A binder for this site on a Bacteroidota RNA polymerase sigma-70 factor has to cover a long, largely helical surface where nonpolar side chains lie among charged and polar ones. The chemical problem is to bury the greasy parts without depriving the polar groups of partners. All structures and outcomes here were computed rather than measured, so every statement about binding is a prediction.

The target sequence: MTENFPDIPISGNDEQYNVAIGRICNQYRVKLYRMALKVVKSPQTAGDIVQNVFLKLWEYRTQLSAIHNIEAWLYRVTKNELIDFLRKTAADNKLKHKLWEAMHAATSDTEEQVDGKYCRLIIDQAVNLLPPQRKLIYTLNRDKGLNYQQIADKLAISKHTVKNHLSLALRSIQQFVSGSMGLILLYLFR

The starting minibinder, 66 residues long, which met the target with two helices: MDPFEILEALLKNLFDLIIFFIKYGDDMTEEQKRATMKELEDLYRAINKVLKYIIKQADKEDDDDD

Folding the sequences together gives this model.
Amino acid sequence: MTENFPDIPISGNDEQYNVAIGRICNQYRVKLYRMALKVVKSPQTAGDIVQNVFLKLWEYRTQLSAIHNIEAWLYRVTKNELIDFLRKTAADNKLKHKLWEAMHAATSDTEEQVDGKYCRLIIDQAVNLLPPQRKLIYTLNRDKGLNYQQIADKLAISKHTVKNHLSLALRSIQQFVSGSMGLILLYLFR
Amino acid sequence: MDPFEILEALLKNLFDLIIFFIKYGDDMTEEQKRATMKELEDLYRAINKVLKYIIKQADKEDDDDD
Repeated sequence: MTENFPDIPISGNDEQYNVAIGRICNQYRVKLYRMALKVVKSPQTAGDIVQNVFLKLWEYRTQLSAIHNIEAWLYRVTKNELIDFLRKTAADNKLKHKLWEAMHAATSDTEEQVDGKYCRLIIDQAVNLLPPQRKLIYTLNRDKGLNYQQIADKLAISKHTVKNHLSLALRSIQQFVSGSMGLILLYLFR
Repeated sequence: MDPFEILEALLKNLFDLIIFFIKYGDDMTEEQKRATMKELEDLYRAINKVLKYIIKQADKEDDDDD
């Protein structure tokens, strides 16, 4: 069974709108890629998002003359693709529901905001997604204040292993926090 | 100052502003909405910068195993 890769086919023959799509792609691809990369933090995923945006432009090709602002159209479609990606892949469905529930609880509380509670919740949720040893190492560093050598001694592992686990933990926390906040902002300002 | 404390403070400010916008956004003028959107974007950028800084510091600590 033969499958074509998801390349956007651009006919170079005689269609005026296919030429316009090629020029639009060349003009905006880097800008959209940079936008997507800031949100998804993965070059491959950012590239896939931009490819999907231009695929949608190609699908809309017969209506190009109806687009009054192509830059705004491209950014809007890119934003929608980013929202879809974050929904599918950012946190598991349970964690996404917990974040959404926290926001709704805050909007339903007519007396007080739940200050600090939701900041801590999002960081704690990111930490809870870490593999057990990585979570332990992170907790020893952050909650108990142990430096890398003290953790290495306590767990009978190398200082290099401690550093690697902490670096990976922090990158996982960054991805979760940035993705979760990015999704909320994209929903709020569609 | 501990960069995690800075991160928590920025996250608190971002979350409080999001909640404020959810509760009162329908009563805002377009100018107020635009100013709020800019502040939210600035907070989001600051949070990402602090996270990047935290990761760089963790990668640099006891830079003896490179």

Each variant was built on the best design so far, its parent, and compared with it.

The first variant carried Glu8→Lys, on the binder's first helix. The glutamate had only grazed the target's Cys119 and Ile123. The predicted verdict was destabilizing for binding, and the parent was kept. The variant could not be placed on the target with confidence. Such slight contacts do not explain the loss, though the charge reversal may have mattered.

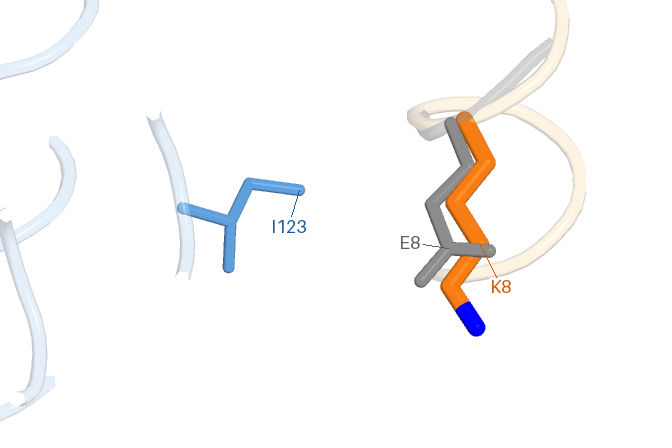
Glu8→Lys near the target's Ile123, laid onto the parent's pose, with the old side chain gray, the new one orange and target residues blue. Dashes in these pictures mark polar contacts in a single prediction; the discussion ignores those that don't recur across predictions.

Asp16→Asn and Asp59→Thr came together. Binder Asp16 lay at the edge of the target's Asp115, while Asp59, on the second helix, had a backbone hydrogen bond with Lys163, a hydrogen bond to Ser167 and a salt bridge with Arg171. The predicted effect on binding was strongly detrimental, and both were dropped. No reliable pose emerged. Threonine cannot form that salt bridge, making position 59 my suspect, although neither mutation was tested alone.

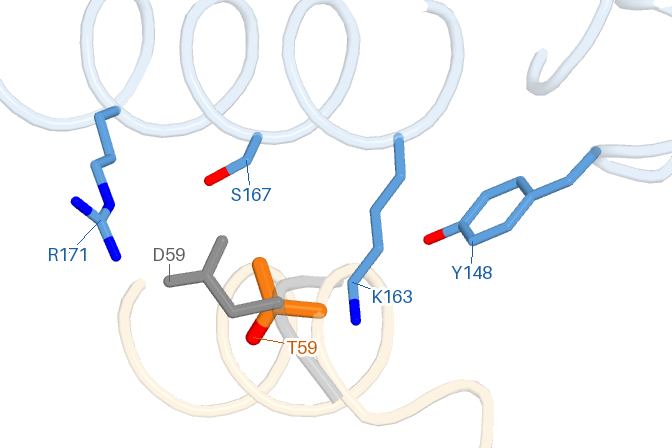
Asp59→Thr with the target's Tyr148, Lys163, Ser167 and Arg171.

Leu11→Ala and Leu14→Ile altered neighbors on the first helix. Leu11 had packed against the target's Cys119, Ile123 and Met181, and Leu14 against Met181. This variant was predicted to bind far more loosely and was discarded. Its placement was uncertain. Alanine probably left a hydrophobic hollow unfilled, and isoleucine's branch near the backbone may have added to the cost.

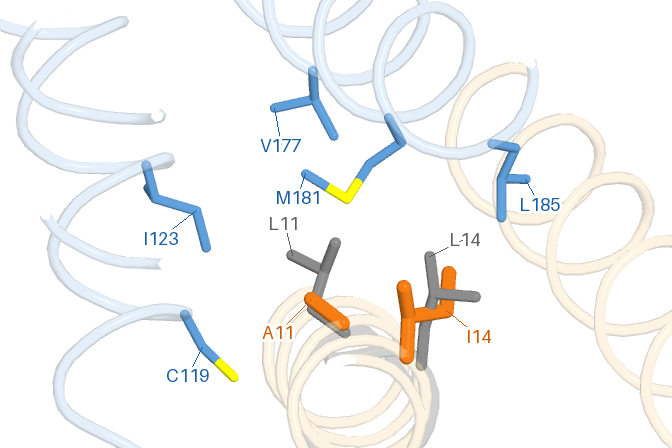
Leu11→Ala and Leu14→Ile laid onto the parent's pose, near the target's Cys119, Ile123, Val177 and Met181.

Asp16→Tyr was paired with Met37→Phe. The aspartate had scarcely reached the target's Asp115, and the methionine, on the second helix, had rested on Phe189. I'd call the pair a loser for predicted binding, so the parent stayed. There was no trustworthy pose to inspect. Either ring may have been too bulky, but the contacts cannot settle that.

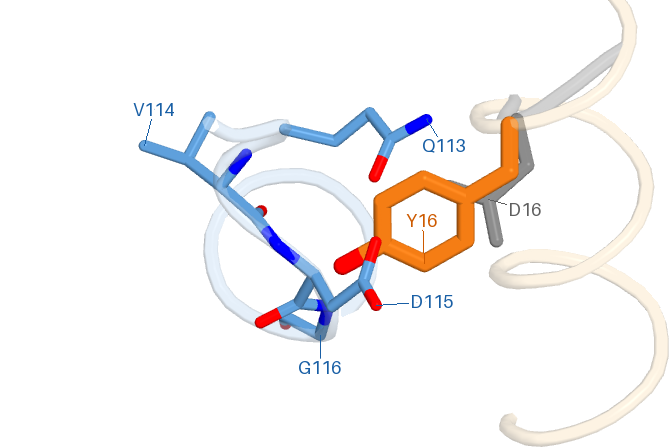
Asp16→Tyr laid onto the parent's pose, beside the target's Gln113 through Gly116.

Phe4→Trp and Glu61→Gly lay near opposite ends of the binder's sequence. Phe4 had packed against the target's Tyr138, Arg142 and Leu170, and Glu61 against Tyr148. The computed verdict was stabilizing, and this variant became the parent. Trp4 kept the same partners, while Gly61 only brushed Tyr148 and Lys163. The binder shifted, and its Asp2 lost a salt bridge with the target's Arg142. A broad indole plausibly suits a patch of aromatic, arginine and leucine side chains, but the glycine may share the credit.

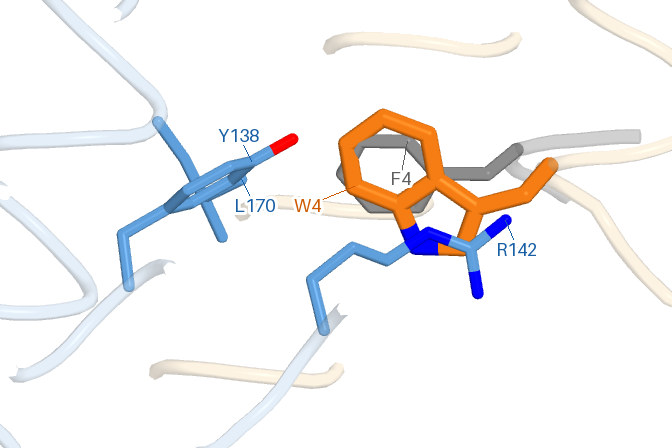
Phe4→Trp with the target's Tyr138, Arg142 and Leu170.

Leu51→Phe changed a second-helix residue that had lain against the target's Gln174 and Val177. Its effect on modelled binding was favorable, and it was carried forward. The ring retained both contacts and also reached Ile173. Since this mutation came alone, the gain was its own, most likely from covering nonpolar surface beyond the leucine's reach.

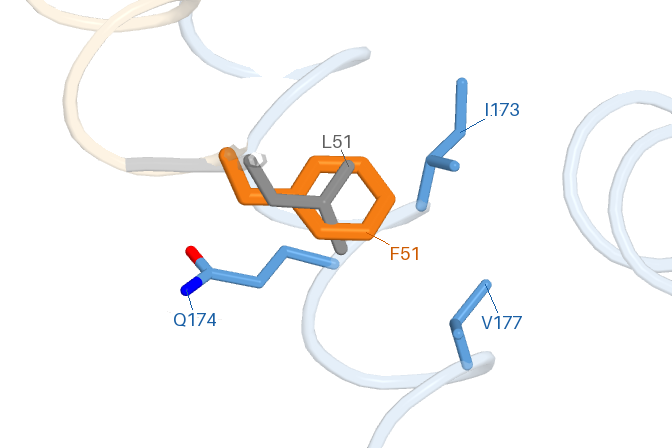
Leu51→Phe with the target's Ile173, Gln174 and Val177.

Trp4→Phe came with Ile55→Pro. In this parent Trp4 touched the target's Arg142 and Leu170, and Ile55, on the second helix, touched Leu170, Arg171 and Gln174. The variant was expected to bind much more loosely and was set aside. It yielded no dependable pose. Phenylalanine had been tolerated at position 4 in the starting design, so I suspect the proline, which lacks the backbone amide hydrogen that a helix needs.

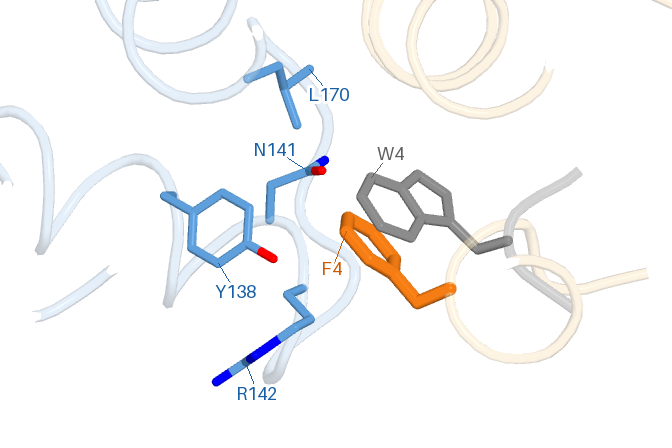
Trp4→Phe with the target's Tyr138, Asn141, Arg142 and Leu170.

Lys12→Gln was combined with Ile55→Phe. Lys12, on the first helix, had leaned on the target's Asp115, and Ile55 on Leu170, Arg171 and Gln174. I'd call this one a heavy loser in the prediction, and neither mutation was kept. Phe55 held the same partners, but the binder moved and Gln12 met the target's Arg87. Binder Asp2 regained its salt bridge with Arg142, Leu11 reached Val177 and Ile22 reached Leu99, yet Asp59 lost its bonds to Ser167 and Arg171. The larger ring may have pried that nearby polar anchor loose, though the glutamine's part is unknown.

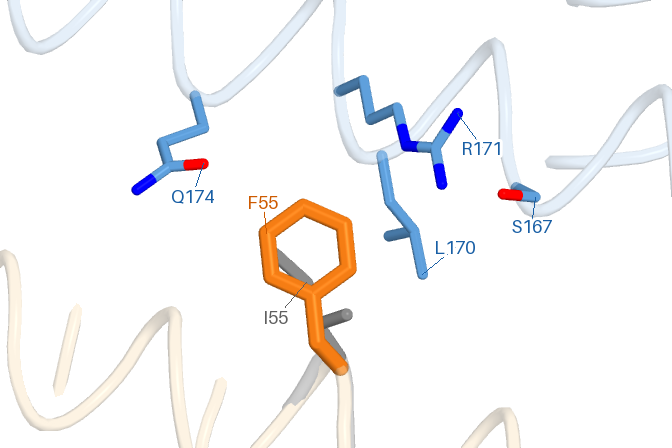
Ile55→Phe, with the old binder laid onto the new pose, beside the target's Ser167, Leu170, Arg171 and Gln174.

Asn48→Tyr replaced a second-helix residue that had hydrogen-bonded to the target's Ser178. The modelled verdict was destabilizing, and the asparagine stayed. The tyrosine lay against Gln174 in a shifted pose, without the bond to Ser178. A compact amide apparently suited the serine, whereas tyrosine's hydroxyl was probably too far out to stand in for it.

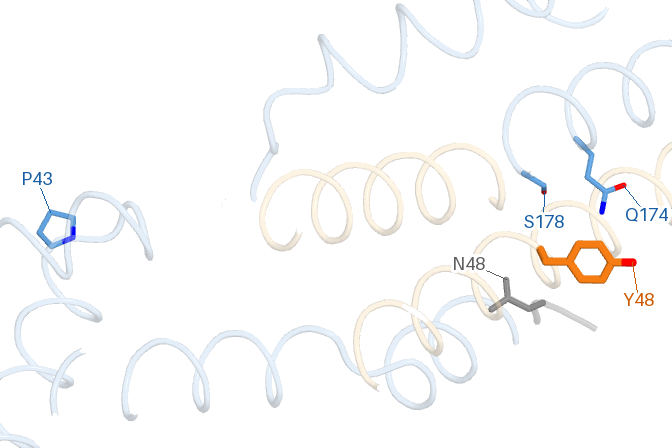
Asn48→Tyr with the target's Pro43, Gln174 and Ser178.

Lys12→Arg and Phe15→Ile sat a turn apart on the first helix. Lys12 had contacted the target's Asp115, and Phe15 in this parent contacted Tyr118, Cys119, Ile122 and Met181. Their joint effect on predicted binding was favorable, and both passed into the new parent. Arg12 formed a salt bridge with Asp115. Ile15 packed against Met103, Tyr118 and Ile122, and binder Leu11 picked up a contact with Met181. The smaller side chain may have let the helix seat better, but this variant could not separate packing from charge pairing.

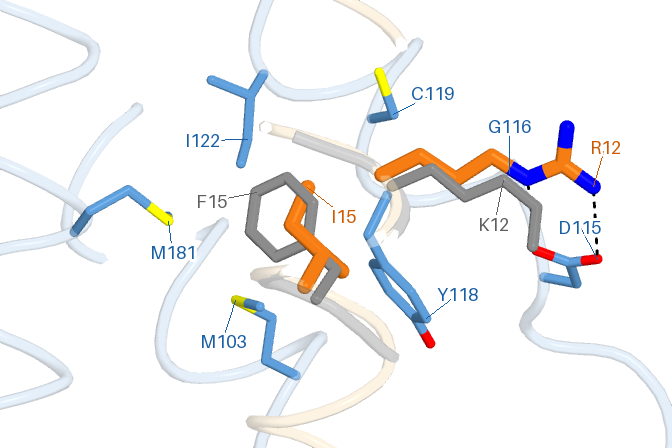
Phe15→Ile and Lys12→Arg with the target's Met103, Asp115, Tyr118, Cys119, Ile122 and Met181.

Glu41→Met and Asp59→Lys both altered the second helix. Glu41 had rested on the target's Phe189, and Asp59 had been bonded to Lys163, Ser167 and Arg171. The variant was predicted to bind more loosely, so the parent stood. Met41 made only glancing contact with Leu185, and Lys59 with Lys163 and Ser167. A positive charge between a lysine and an arginine is a likely liability, and the earlier threonine variant also pointed to a need for an acid here, although both carried a second mutation.

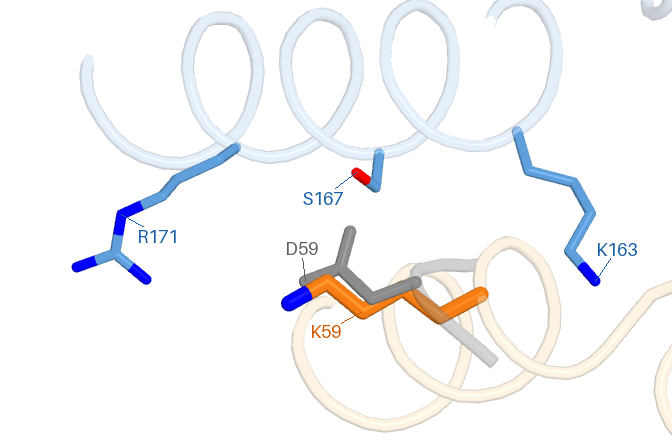
Asp59→Lys with the target's Lys163, Ser167 and Arg171.

Ile18→Leu exchanged one isomer for another on the first helix, where the isoleucine had nestled among the target's Met103, Ile184, Leu185 and Leu188. I'd call it a loser by a wide margin for predicted binding, and it was rejected. Of those partners, Leu18 kept only Ile184. The binder shifted, taking its Leu11 off Met181 and its Asp16 away from the like-charged Asp115. New contacts, a salt bridge from binder Glu8 to Arg120 and packing of Arg12 on Val114, did not compensate. With size and greasiness unchanged, the position of the branch seems to have decided the fit.

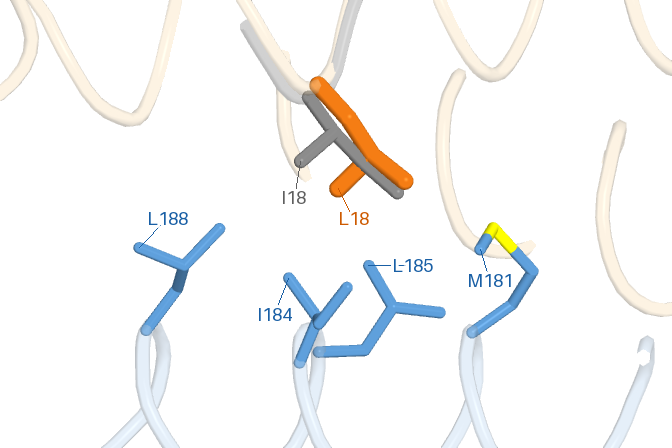
Ile18→Leu, with the old binder laid onto the new pose, beside the target's Met181, Ile184, Leu185 and Leu188.

Leu11→Phe and Ile54→Leu involved both helices. Leu11 had been surrounded by the target's Cys119, Ile123, Val177 and Met181, and Ile54 had packed against Leu170. The computed verdict was destabilizing, and the parent was retained. Phe11 traded Ile123 for Ile122, Leu54 hardly reached Leu170, and in the shifted pose binder Ile18 lost Leu185. Taken with the alanine variant, this suggested that position 11 prefers a medium-sized side chain, though neither test isolated it.

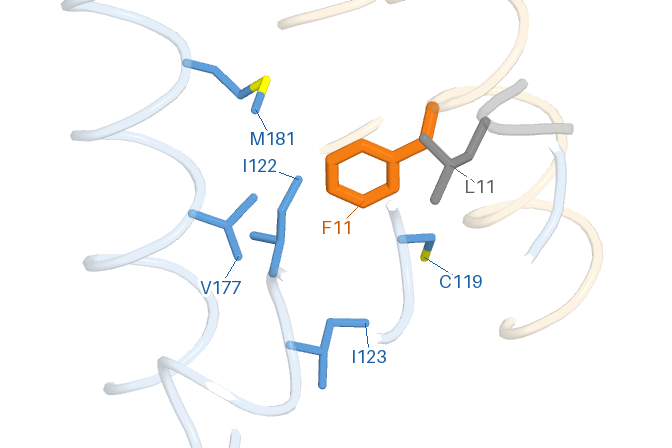
Leu11→Phe with the target's Cys119, Ile122, Ile123, Val177 and Met181.

Arg12→Asn replaced the binder residue that formed the salt bridge with the target's Asp115. Its effect on predicted binding was about neutral, and the arginine stayed. Asn12 touched Cys119, and the binder moved so that its Asp16 no longer sat close to Asp115. Either the salt bridge was worth little, or relief of that repulsion offset its loss. This hinted that Ile15 had supplied much of the earlier joint gain.

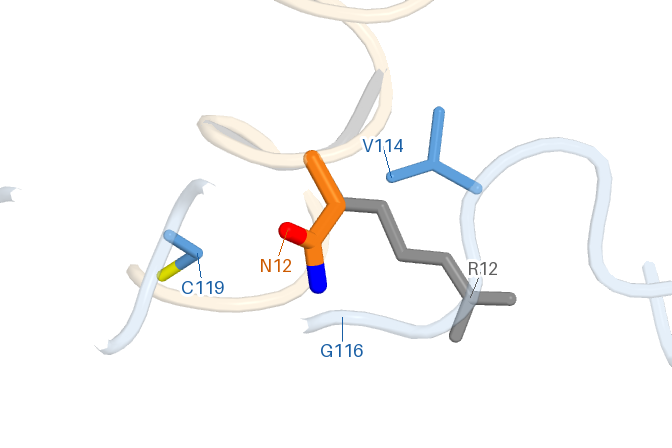
Arg12→Asn, with the old binder laid onto the new pose, near the target's Val114, Gly116 and Cys119.

Ile15→Met was paired with Phe51→Ile. Ile15 had contacted the target's Met103, Tyr118 and Ile122, and Phe51 had covered Ile173, Gln174 and Val177. The variant was expected to bind far more loosely and was not kept. Its position on the target was unresolved. Losing the ring at 51 probably hurt, given its earlier advantage over leucine, and a flexible methionine may have fitted less snugly at 15.

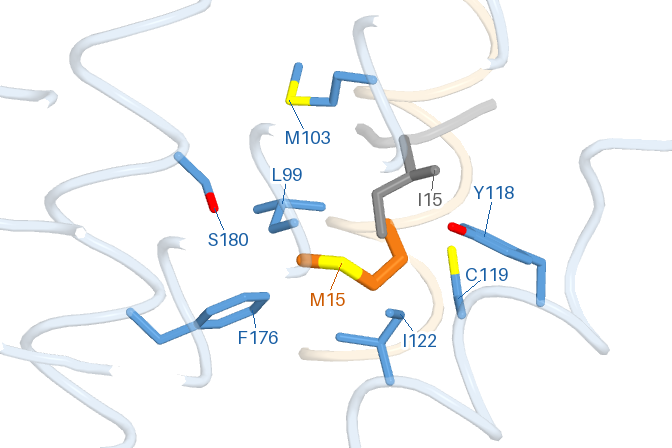
Ile15→Met with the target's Met103, Tyr118, Cys119 and Ile122.

Leu40→Met changed a second-helix residue that had packed against the target's Leu185 and Phe189. I'd call it roughly neutral for predicted binding, and the leucine remained. Met40 kept both partners. As the pose shifted, binder Glu8 gained a salt bridge with Arg120, and Asp62 lost one with Lys159. This spot seemed content with either nonpolar side chain.

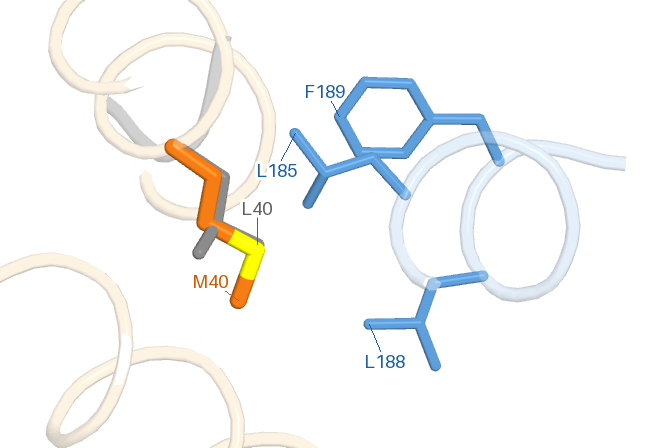
Leu40→Met, with the old binder laid onto the new pose, beside the target's Leu185, Leu188 and Phe189.

The best design overall was the parent carrying Phe4→Trp, Lys12→Arg, Phe15→Ile, Leu51→Phe and Glu61→Gly. It was predicted to bind far better than the starting design, with a confidently modelled interface.

Its sequence: MDPWEILEALLRNLIDLIIFFIKYGDDMTEEQKRATMKELEDLYRAINKVFKYIIKQADKGDDDDD

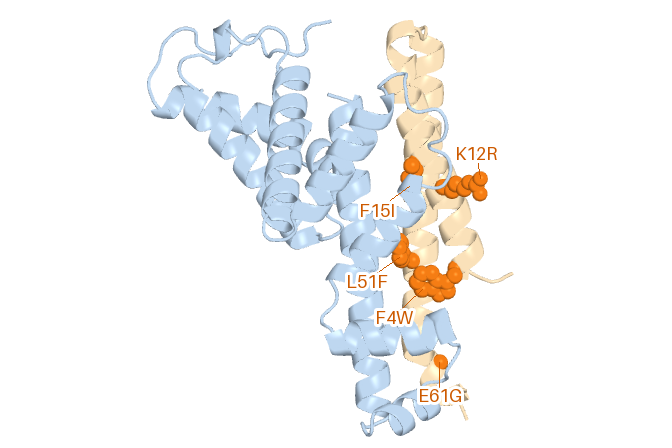
The final complex, with the target pale blue, the binder pale orange and the side chains that differ from the start as orange spheres.

For this target, the predictions favor closely fitted hydrophobic packing with a few polar anchors. On the binder's first helix, that means leucine at 11 and 14 around the target's Met181, isoleucine at 15 against Tyr118 and Ile122, and especially isoleucine at 18 among Met103, Ile184, Leu185 and Leu188. Tryptophan at 4 appears to suit Tyr138, Arg142 and Leu170. On the second helix, they favor phenylalanine at 51 over the target's Ile173 and Val177, isoleucines at 54 and 55 against Leu170, asparagine at 48 for Ser178, and aspartate at 59 for Ser167 and Arg171. Binder Tyr44, never varied, also packs and hydrogen-bonds at Ser178. Positions 12 and 40 allow some latitude.

The predictions argue against leucine at 18, tyrosine at 48 and lysine at 8. Less certainly, since those mutations came in pairs, they also argue against shrinking or enlarging position 11, placing proline or a ring at 55, and removing the acid at 59.